Side-chain swaps in a minibinder against an Aha1-like domain from Trichococcus

The target is the Activator of Hsp90 ATPase homologue 1/2-like C-terminal domain-containing protein from Trichococcus.

Target sequence: MYATIKKQNGPTIAEFNRTVPYPIESVWRMLTVNEQLQKWFPQLEIEQLRPEGKIRFDFGNGSYEEMTILKVSEPSSFTFTWDTNIMRFELSGTADGQADLKLSEDIVEVTPHTPRDIAGWHACLENIIAILDGYPVRPGPAENWDELYQYYENEFEILAEE

Starting binder: MLTPEKKNAFRRMMIKVAKLGYYPPNYNEAIAEVASIIEESDSLEEVEEKIDELDDDVKEAAFWIWDELREDVN

The predicted pose of the binder on its target:
Amino acid sequence: MYATIKKQNGPTIAEFNRTVPYPIESVWRMLTVNEQLQKWFPQLEIEQLRPEGKIRFDFGNGSYEEMTILKVSEPSSFTFTWDTNIMRFELSGTADGQADLKLSEDIVEVTPHTPRDIAGWHACLENIIAILDGYPVRPGPAENWDELYQYYENEFEILAEE
Amino acid sequence: MLTPEKKNAFRRMMIKVAKLGYYPPNYNEAIAEVASIIEESDSLEEVEEKIDELDDDVKEAAFWIWDELREDVN
């Protein structure tokens, strides 16, 4: 399921929605426990899971980039910076013991890299679900990458015309 | 010329490219190699030369990453 992309008063927002047949706590651990997080995003490490805590992106060569955690409400909300943008994970439990997962990005400025960034988050969500389903981690969305990228590139072109 | 400002811009863009998880093989190793090569090089031509010297099993992924990063700089 593709993200919806809307312009508001302020940033452009991309929003993904998924319902998964897993408890909210299992999804929360996938997002916030480093051993689990690194299965779908190997370069990331949460140093402190709290407001003003840090997430590091490890390039693998002794250098890193740093993101700041803005909000944590365990087990339902996790917000952090992403370059100039803001990422927000939001979880809620359903009556059937499933989880609703929302991933949003507040996009300050749409650039040529924006469709790649959004397609990448789409692929990350597919990987998270695959891992929860018990499949081995495969790097990337290789089979459908061109389709994801082309879809979001077209969506941002349409938005720019409005 | 590969100024410190451009090197920093490439590093920020690598965060966005890294989650693509694209194959060919050794994508994560390629990220580390490209990051080091960018830091060590003085020109775009030098980056490409150093990527071309990488082992074949990393080189394809490294060029793919570099092509993605370059799209905004040109």

All structures and effects on binding here are a model's predictions, and none was measured.

Trial 1 swapped the binder's Arg11 to Asp and Tyr23 to Phe. Arg11, in helix 1, lay on the target's Phe59, hydrogen-bonded to Ser63 and the Tyr64 backbone, and formed a salt bridge with Glu65. Tyr23, in the following loop, touched the target's Pro139. Against the target, the pair made for a far worse predicted binder than the start. No reliable pose emerged. Asp may have repelled the target's Glu65, though the lost tyrosine hydroxyl could also have mattered.

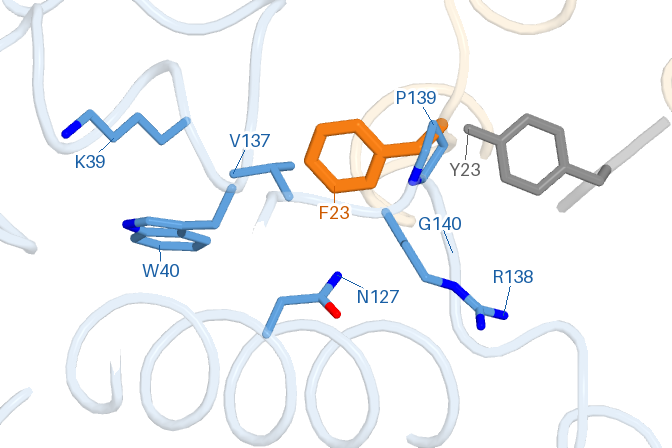
Tyr23 to Phe, laid onto the earlier pose near the target's Trp40 and Pro139, with the old side chain gray, the new one orange and target residues blue. Here and below, any dashes link polar atoms that lie close in one sampled model; some don't hold up in repeat predictions, and the text doesn't count them.

Trial 2 swapped Ser36 to Thr in helix 2 and Asp72 to Tyr in helix 4. Ser36 hydrogen-bonded to the target's Asn61, while Asp72 touched the target's Pro112 and hydrogen-bonded to His113. Predicted affinity came out about even with the running best, still the starting design. Thr kept the hydroxyl and its bond. Tyr rested on the target's His113 without a hydrogen bond, perhaps an even trade.

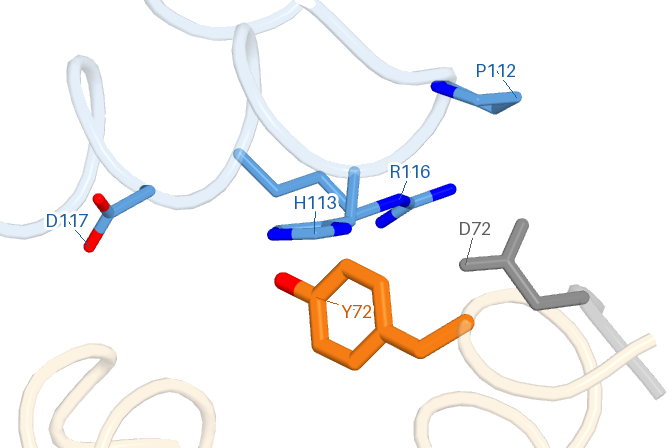
Asp72 to Tyr beside the target's Pro112, His113, Arg116 and Asp117.

Trial 3 swapped Ile15 to Asn and Tyr23 to Val. Ile15, in helix 1, sat against the target's Phe57, Glu65 and Trp82, and Tyr23 against its Pro139. The modelled interaction lost a great deal of strength against the running best, and the binder could not be placed with confidence. A polar amide probably suited that largely aromatic patch poorly, but the loop had lost a ring too.

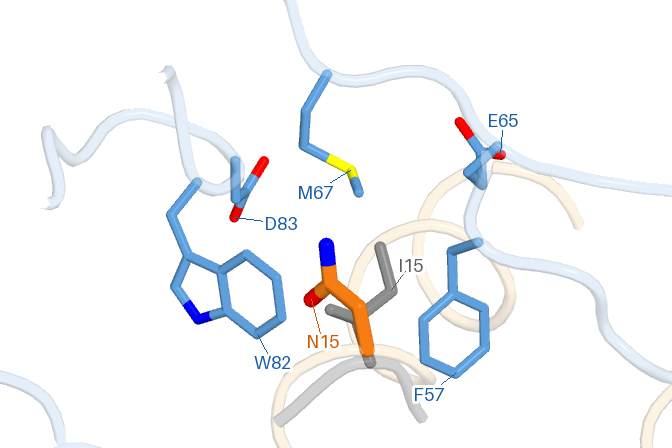
Ile15 to Asn near the target's Phe57, Glu65 and Trp82.

Trial 4 swapped Met14 to Gly in helix 1 and Glu68 to Arg in helix 4. Met14 touched the target's Phe59, and Glu68 made a salt bridge with its Arg116 and a backbone hydrogen bond to His113. Judged against the running best, the swaps conferred greatly diminished predicted binding. Again there was no dependable pose. Either could have been responsible, since Gly removes packing and destabilizes helices, and Arg brought positive charge toward the target's Arg116.

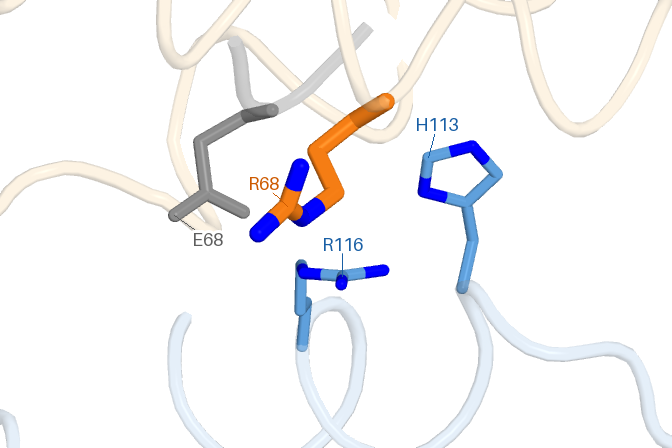
Glu68 to Arg by the target's His113 and Arg116.

Trial 5 swapped Ser36 to Thr and Glu71 to Trp. Ser36 bonded to the target's Asn61, and Glu71, in helix 4, had no consistent partner. The pair made for an essentially unchanged binder in the prediction. Thr again held the bond, and Trp leaned on the target's Arg116, apparently too peripheral a contact to help.

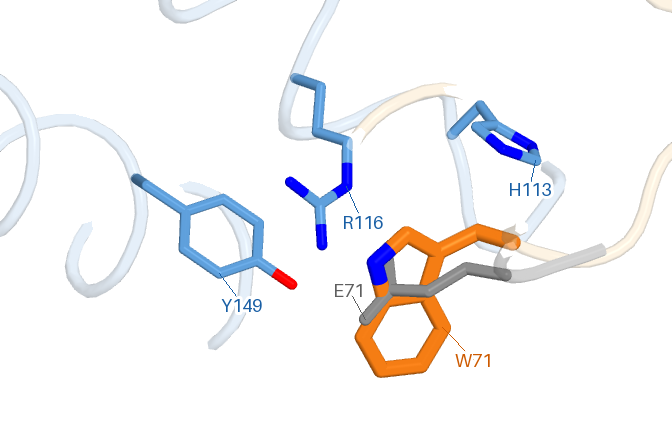
Glu71 to Trp near the target's His113, Arg116 and Tyr149.

Trial 6 swapped Ile15 to Pro and Lys19 to Gln, both in helix 1. Ile15 touched the target's Phe57, Glu65 and Trp82. Lys19 reached among the target's Phe41, Trp82, Gly120, Trp121 and Cys124, with a salt bridge and a backbone hydrogen bond to Asp117. Predicted affinity came out ahead, and this became the running best. Pro kept the partners Ile had. Gln gave up the salt bridge but kept the backbone bond and added a hydrogen bond to the target's Trp82. The binder's Met14 and Ala18 also reached the target's Phe57 and Phe41, respectively. A neutral amide may be cheaper to bury among aromatics than a charge, and compact Pro may have let the helix settle, although it usually strains helices. Neither swap was tested alone.

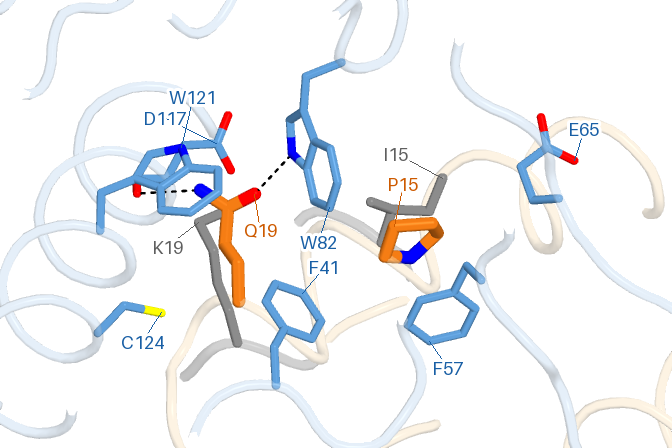
Lys19 to Gln and Ile15 to Pro among the target's Phe41, Phe57, Trp82, Asp117 and Trp121.

Trial 7 swapped Ile31 to Asn and Ser36 to Leu in helix 2. Ile31 lay against the target's Gln43 and Phe59, and Ser36 bonded to its Asn61. The computed interaction was far weaker than that of the running best. Asn bonded to the target's Phe59 backbone, while Leu only grazed Asn61. Losing both nonpolar packing and a hydroxyl bond probably outweighed the new link.

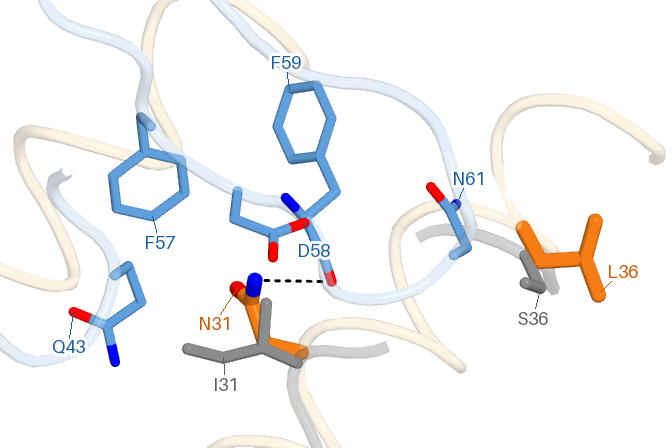
Ile31 to Asn and Ser36 to Leu near the target's Gln43, Phe59 and Asn61.

Trial 8 swapped Leu20 to Ile in helix 1 and Ala32 to Ser in helix 2. Leu20 touched the target's Arg116 and Trp145. Ala32 sat on the target's Gly60, bonded backbone to backbone with Phe59. Judged against the running best, the swaps conferred diminished predicted binding. Ser made similar contacts, but Ile no longer touched the target's Arg116. Branching near the backbone may have shortened its reach, and both new residues favor helices less.

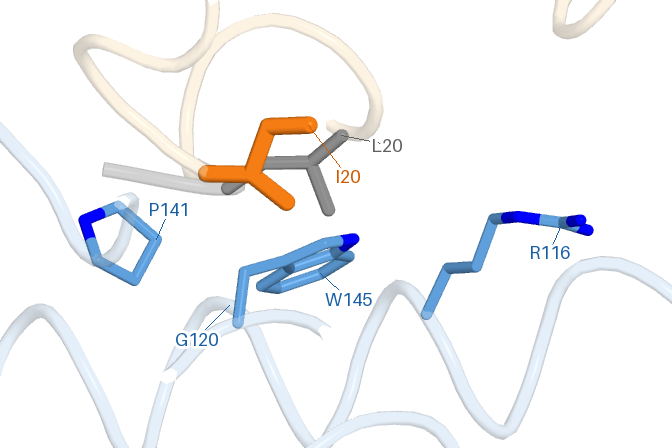
Leu20 to Ile near the target's Arg116 and Trp145.

Trial 9 swapped Met13 to Phe and Ala32 to Ile. Met13, in helix 1, had no lasting contact, while Ala32 lay against the target's Phe59 backbone and Gly60. The pair made for a much worse predicted binder. Phe found the target's His113, but Ile lost the backbone bond, and the binder's Ala18 left the target's Phe41. Bulk at position 32 may have pushed the backbones apart.

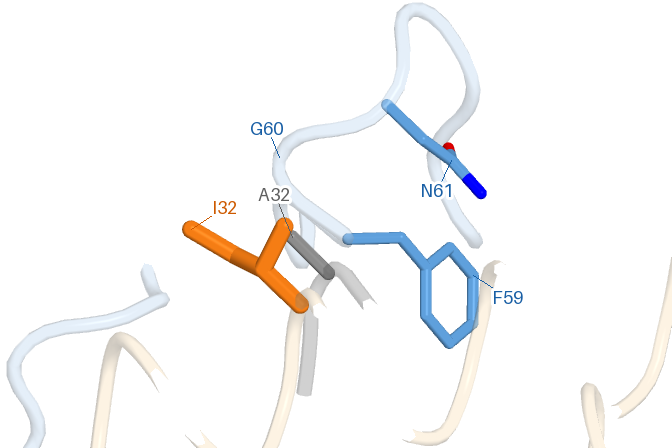
Ala32 to Ile beside the target's Phe59, Gly60 and Asn61.

Trial 10 swapped Met14 to Ile and Gln19 back to Lys. Met14 covered the target's Phe57 and Phe59. Gln19 touched the target's Phe41 and Trp121 and bonded to Trp82 and the Asp117 backbone. Modelled affinity came out far behind the running best. The pose shifted, Ile had no stable contact, and Lys formed salt bridges with the target's Glu65 and Asp83. These evidently did not make up for the lost fit. Lys had occupied the original site in the starting design, so it cannot simply take the blame.

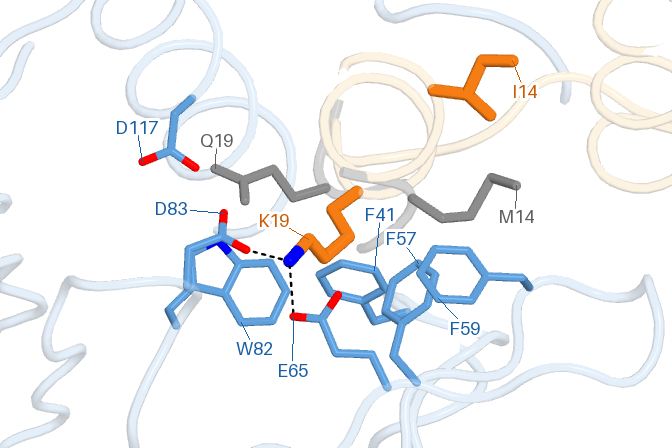
Gln19 to Lys and Met14 to Ile around the target's Phe57, Phe59, Glu65, Trp82 and Asp83.

Trial 11 swapped Met14 to Leu and Pro15 to Met. Met14 touched the target's Phe57 and Phe59, and Pro15 its Phe57, Glu65 and Trp82. The predicted interaction lost strength against the running best. Leu reached only the target's Phe59, while Met15 spread onto Phe59 and Asp83 as well. The binder's Ala18, Leu20 and Ile31 each lost a partner, suggesting that the longer side chain unseated its neighbors.

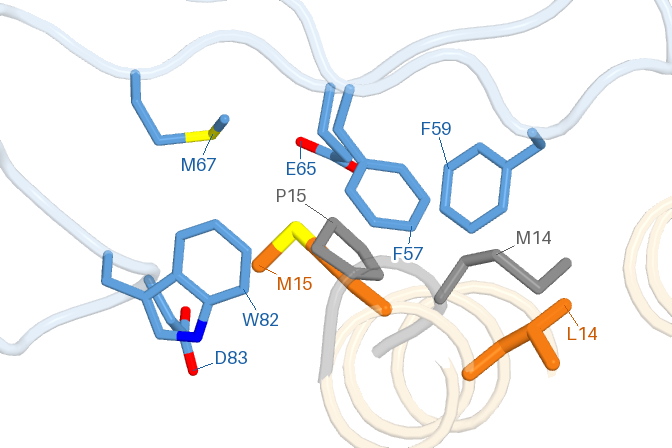
Pro15 to Met and Met14 to Leu against the target's Phe57, Phe59, Trp82 and Asp83.

Trial 12 swapped Leu20 to Gln and Ser36 to Thr. Leu20 lay on the target's Arg116 and Trp145, and Ser36 bonded to its Asn61. The swaps conferred improved predicted binding and were carried forward as the running best. All those partners stayed, so the contacts do not explain the gain. Thr36 had appeared in neutral pairs earlier, which hints at Gln20, whose amide might suit a spot beside a charged residue.

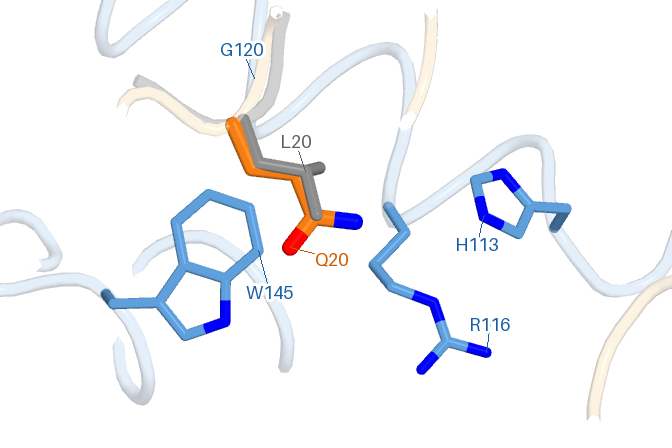
Leu20 to Gln between the target's Arg116 and Trp145.

Trial 13 swapped Tyr23 to Gly and Glu71 to Asp. Tyr23 now rested on the target's Pro42, and Glu71 brushed its Arg116. Against the target, the pair made for a far worse predicted binder. Gly only skimmed the target's Gly140 and Pro141, and Asp its His113. Losing the ring may have loosened the loop, and Asp is also a poorer helix former than Glu.

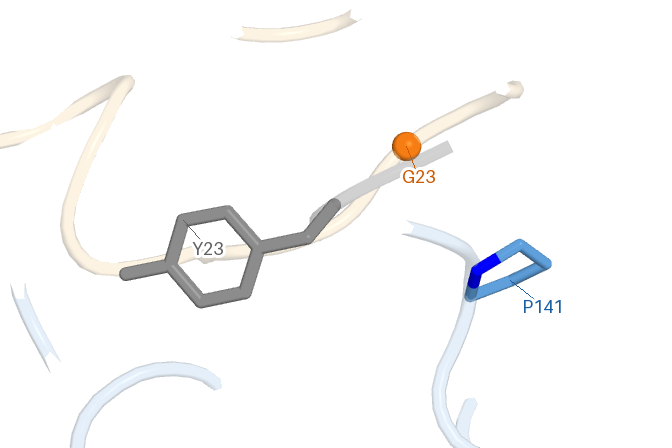
Tyr23 to Gly near the target's Pro141, with the old binder laid onto the new pose.

Trial 14 swapped Ala18 to Ile and Ala32 to Leu. Ala18, in helix 1, nestled against the target's Phe41 and Phe57, and Ala32 against its Phe59 backbone and Gly60. Computed affinity came out far behind the running best. Ile lost the target's Phe41, Leu reached Asn61 but lost the backbone bond, and the binder's Gln19 lost its hydrogen bonds. The larger side chains probably propped the interface open.

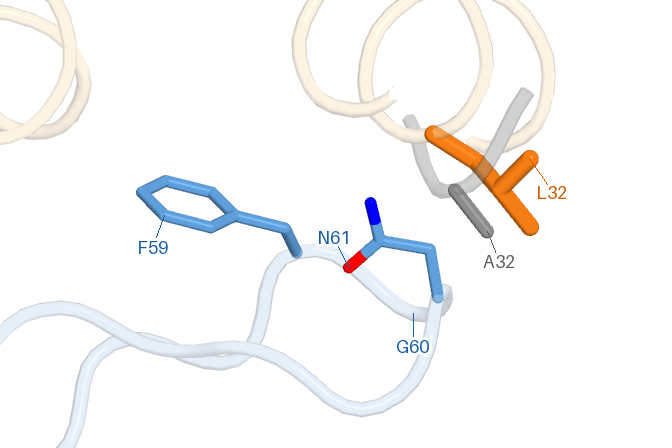
Ala32 to Leu against the target's Phe59, Gly60 and Asn61.

Trial 15 swapped Tyr23 to Gln and Tyr27 to Gln. Tyr23 touched the target's Pro42, and Tyr27, in helix 2, grazed its Gln43. The modelled interaction lost strength against the running best. Gln27 remained marginal, and Gln23 made a backbone bond with the target's Gly140, while the binder's Tyr22 left Pro141. That bond seemingly did not replace ring packing on the prolines.

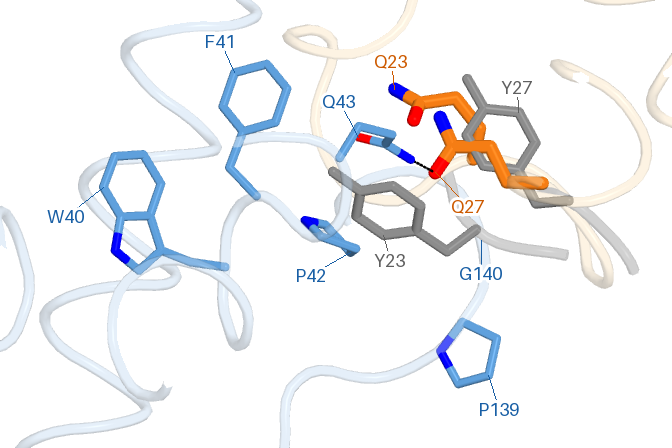
Tyr23 to Gln and Tyr27 to Gln near the target's Pro42, Gln43 and Gly140.

Trial 16 swapped Gly21 to Glu and Glu71 to Asp. Gly21, in the loop after helix 1, lightly touched the target's Gly140, as Glu71 did its Arg116. The swaps conferred sharply diminished predicted binding. Glu21 made only glancing contacts and Asp71 no persistent ones, while the binder's Ala18, Tyr22 and Tyr23 lost partners. The turn may need glycine's flexibility, but Asp71, shared with trial 13, was also a suspect.

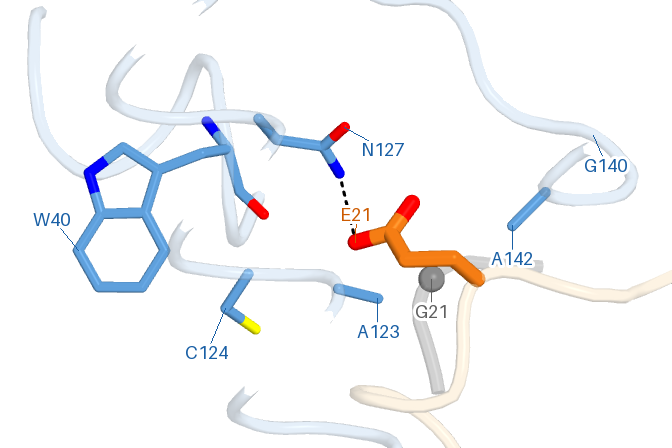
Gly21 to Glu near the target's Trp40, Gly140 and Ala142.

Trial 17 swapped Asn28 to Thr in helix 2 and Asp72 to Arg. Asn28 hydrogen-bonded to the target's Gln43, while Asp72 bonded to its His113 and formed a salt bridge with Arg116. The pair made for a better predicted binder and became the running best. Thr hardly reached the target's Gln43. Arg lay on the target's His113 and paired with Asp117, despite the like charge of Arg116 nearby. The binder's Glu68 settled on that arginine and may have eased the repulsion. The new salt bridge is a plausible cause, though Thr28 could have contributed.

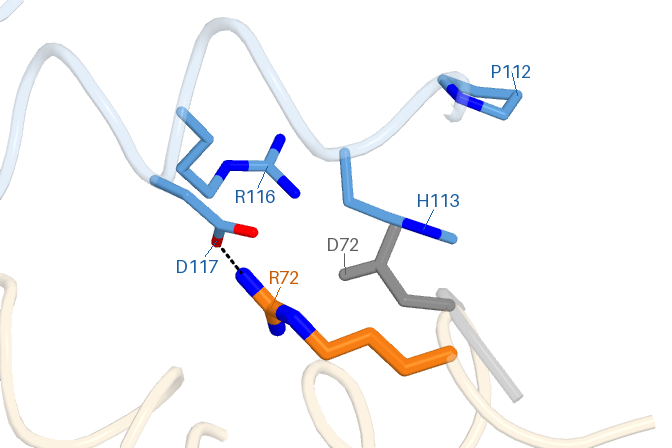
Asp72 to Arg beside the target's His113, Arg116 and Asp117.

Trial 18 swapped Tyr23 to Gly and Ala35 to His. Tyr23 now touched the target's Pro141, and Ala35, in helix 2, its Phe59. Predicted affinity came out behind the running best. His stayed on the target's Phe59 and added a hydrogen bond to Ser63, but Gly had no regular contact. The missing ring may have cost more than the bond repaid.

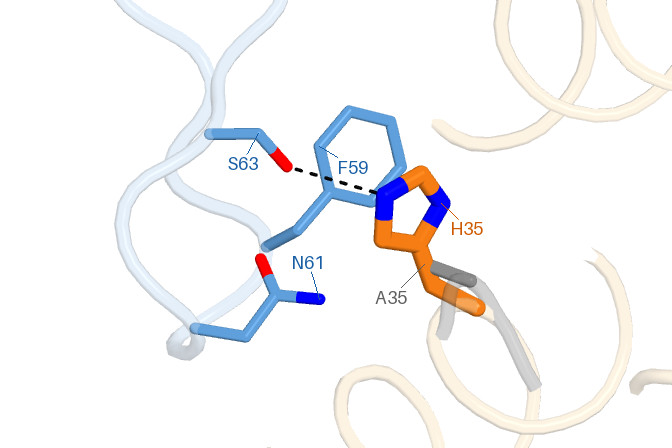
Ala35 to His near the target's Phe59, Asn61 and Ser63.

Trial 19 swapped Arg11 to His and Tyr22 to Gln. Arg11 by now touched only the target's Phe59, and the loop's Tyr22 lay on the target's Pro42 and Val137. The modelled interaction roughly kept the strength of the running best, which stayed in place. His held the target's Phe59, and Gln moved to Pro139 with a backbone bond to Gly140. These substitute contacts were apparently adequate.

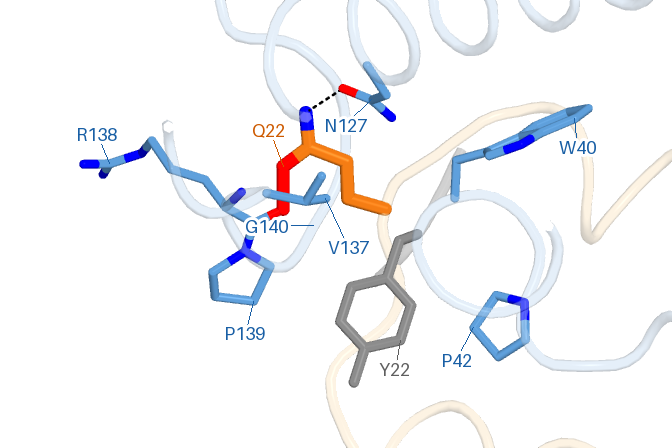
Tyr22 to Gln among the target's Pro42, Val137, Pro139 and Gly140.

The overall best was the trial 17 design, predicted to bind far better than the start. It carried Ile15 to Pro, Lys19 to Gln, Leu20 to Gln, Asn28 to Thr, Ser36 to Thr and Asp72 to Arg.

Final binder: MLTPEKKNAFRRMMPKVAQQGYYPPNYTEAIAEVATIIEESDSLEEVEEKIDELDDDVKEAAFWIWDELRERVN

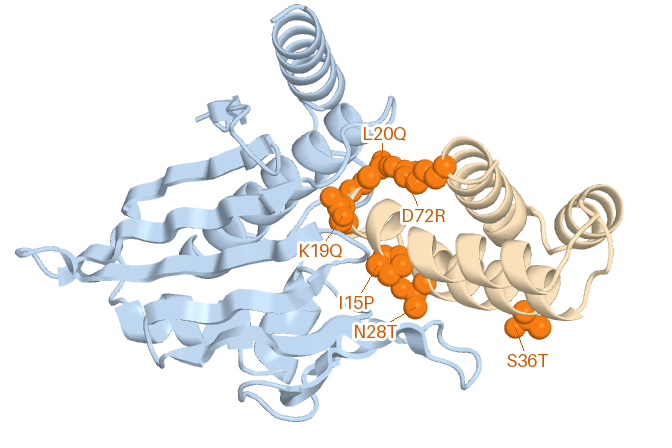
The whole final complex, with the target pale blue, the binder pale orange and side chains that differ from the start as orange spheres.

Since every swap came in a pair, what the predictions favor at any one position is an inference. They favor a close fit of helix 1 to the target's Phe41, Phe57, Phe59, Trp82 and Trp121, using flexible Met14, compact nonpolar Pro15, small Ala18 and a neutral hydrogen-bonding Gln19, with Gln20 between the target's Arg116 and Trp145. Along the target's Phe59 to Asn61 stretch, they favor nonpolar Ile31, tiny Ala32 and a hydroxyl at binder position 36. The binder's loop did best with Gly21 and Tyr23, and helix 4 with Glu68 and Glu71 facing the target's Arg116 and Arg72 reaching its Asp117.

The predictions argue against bulk at binder positions 18 and 32, branched residues or Gly at 14, Asn or Met at 15, Asp at 11 or 71, Arg at 68 and any of the tested replacements for Tyr23. New contacts generally failed to pay when they disturbed the close fit elsewhere.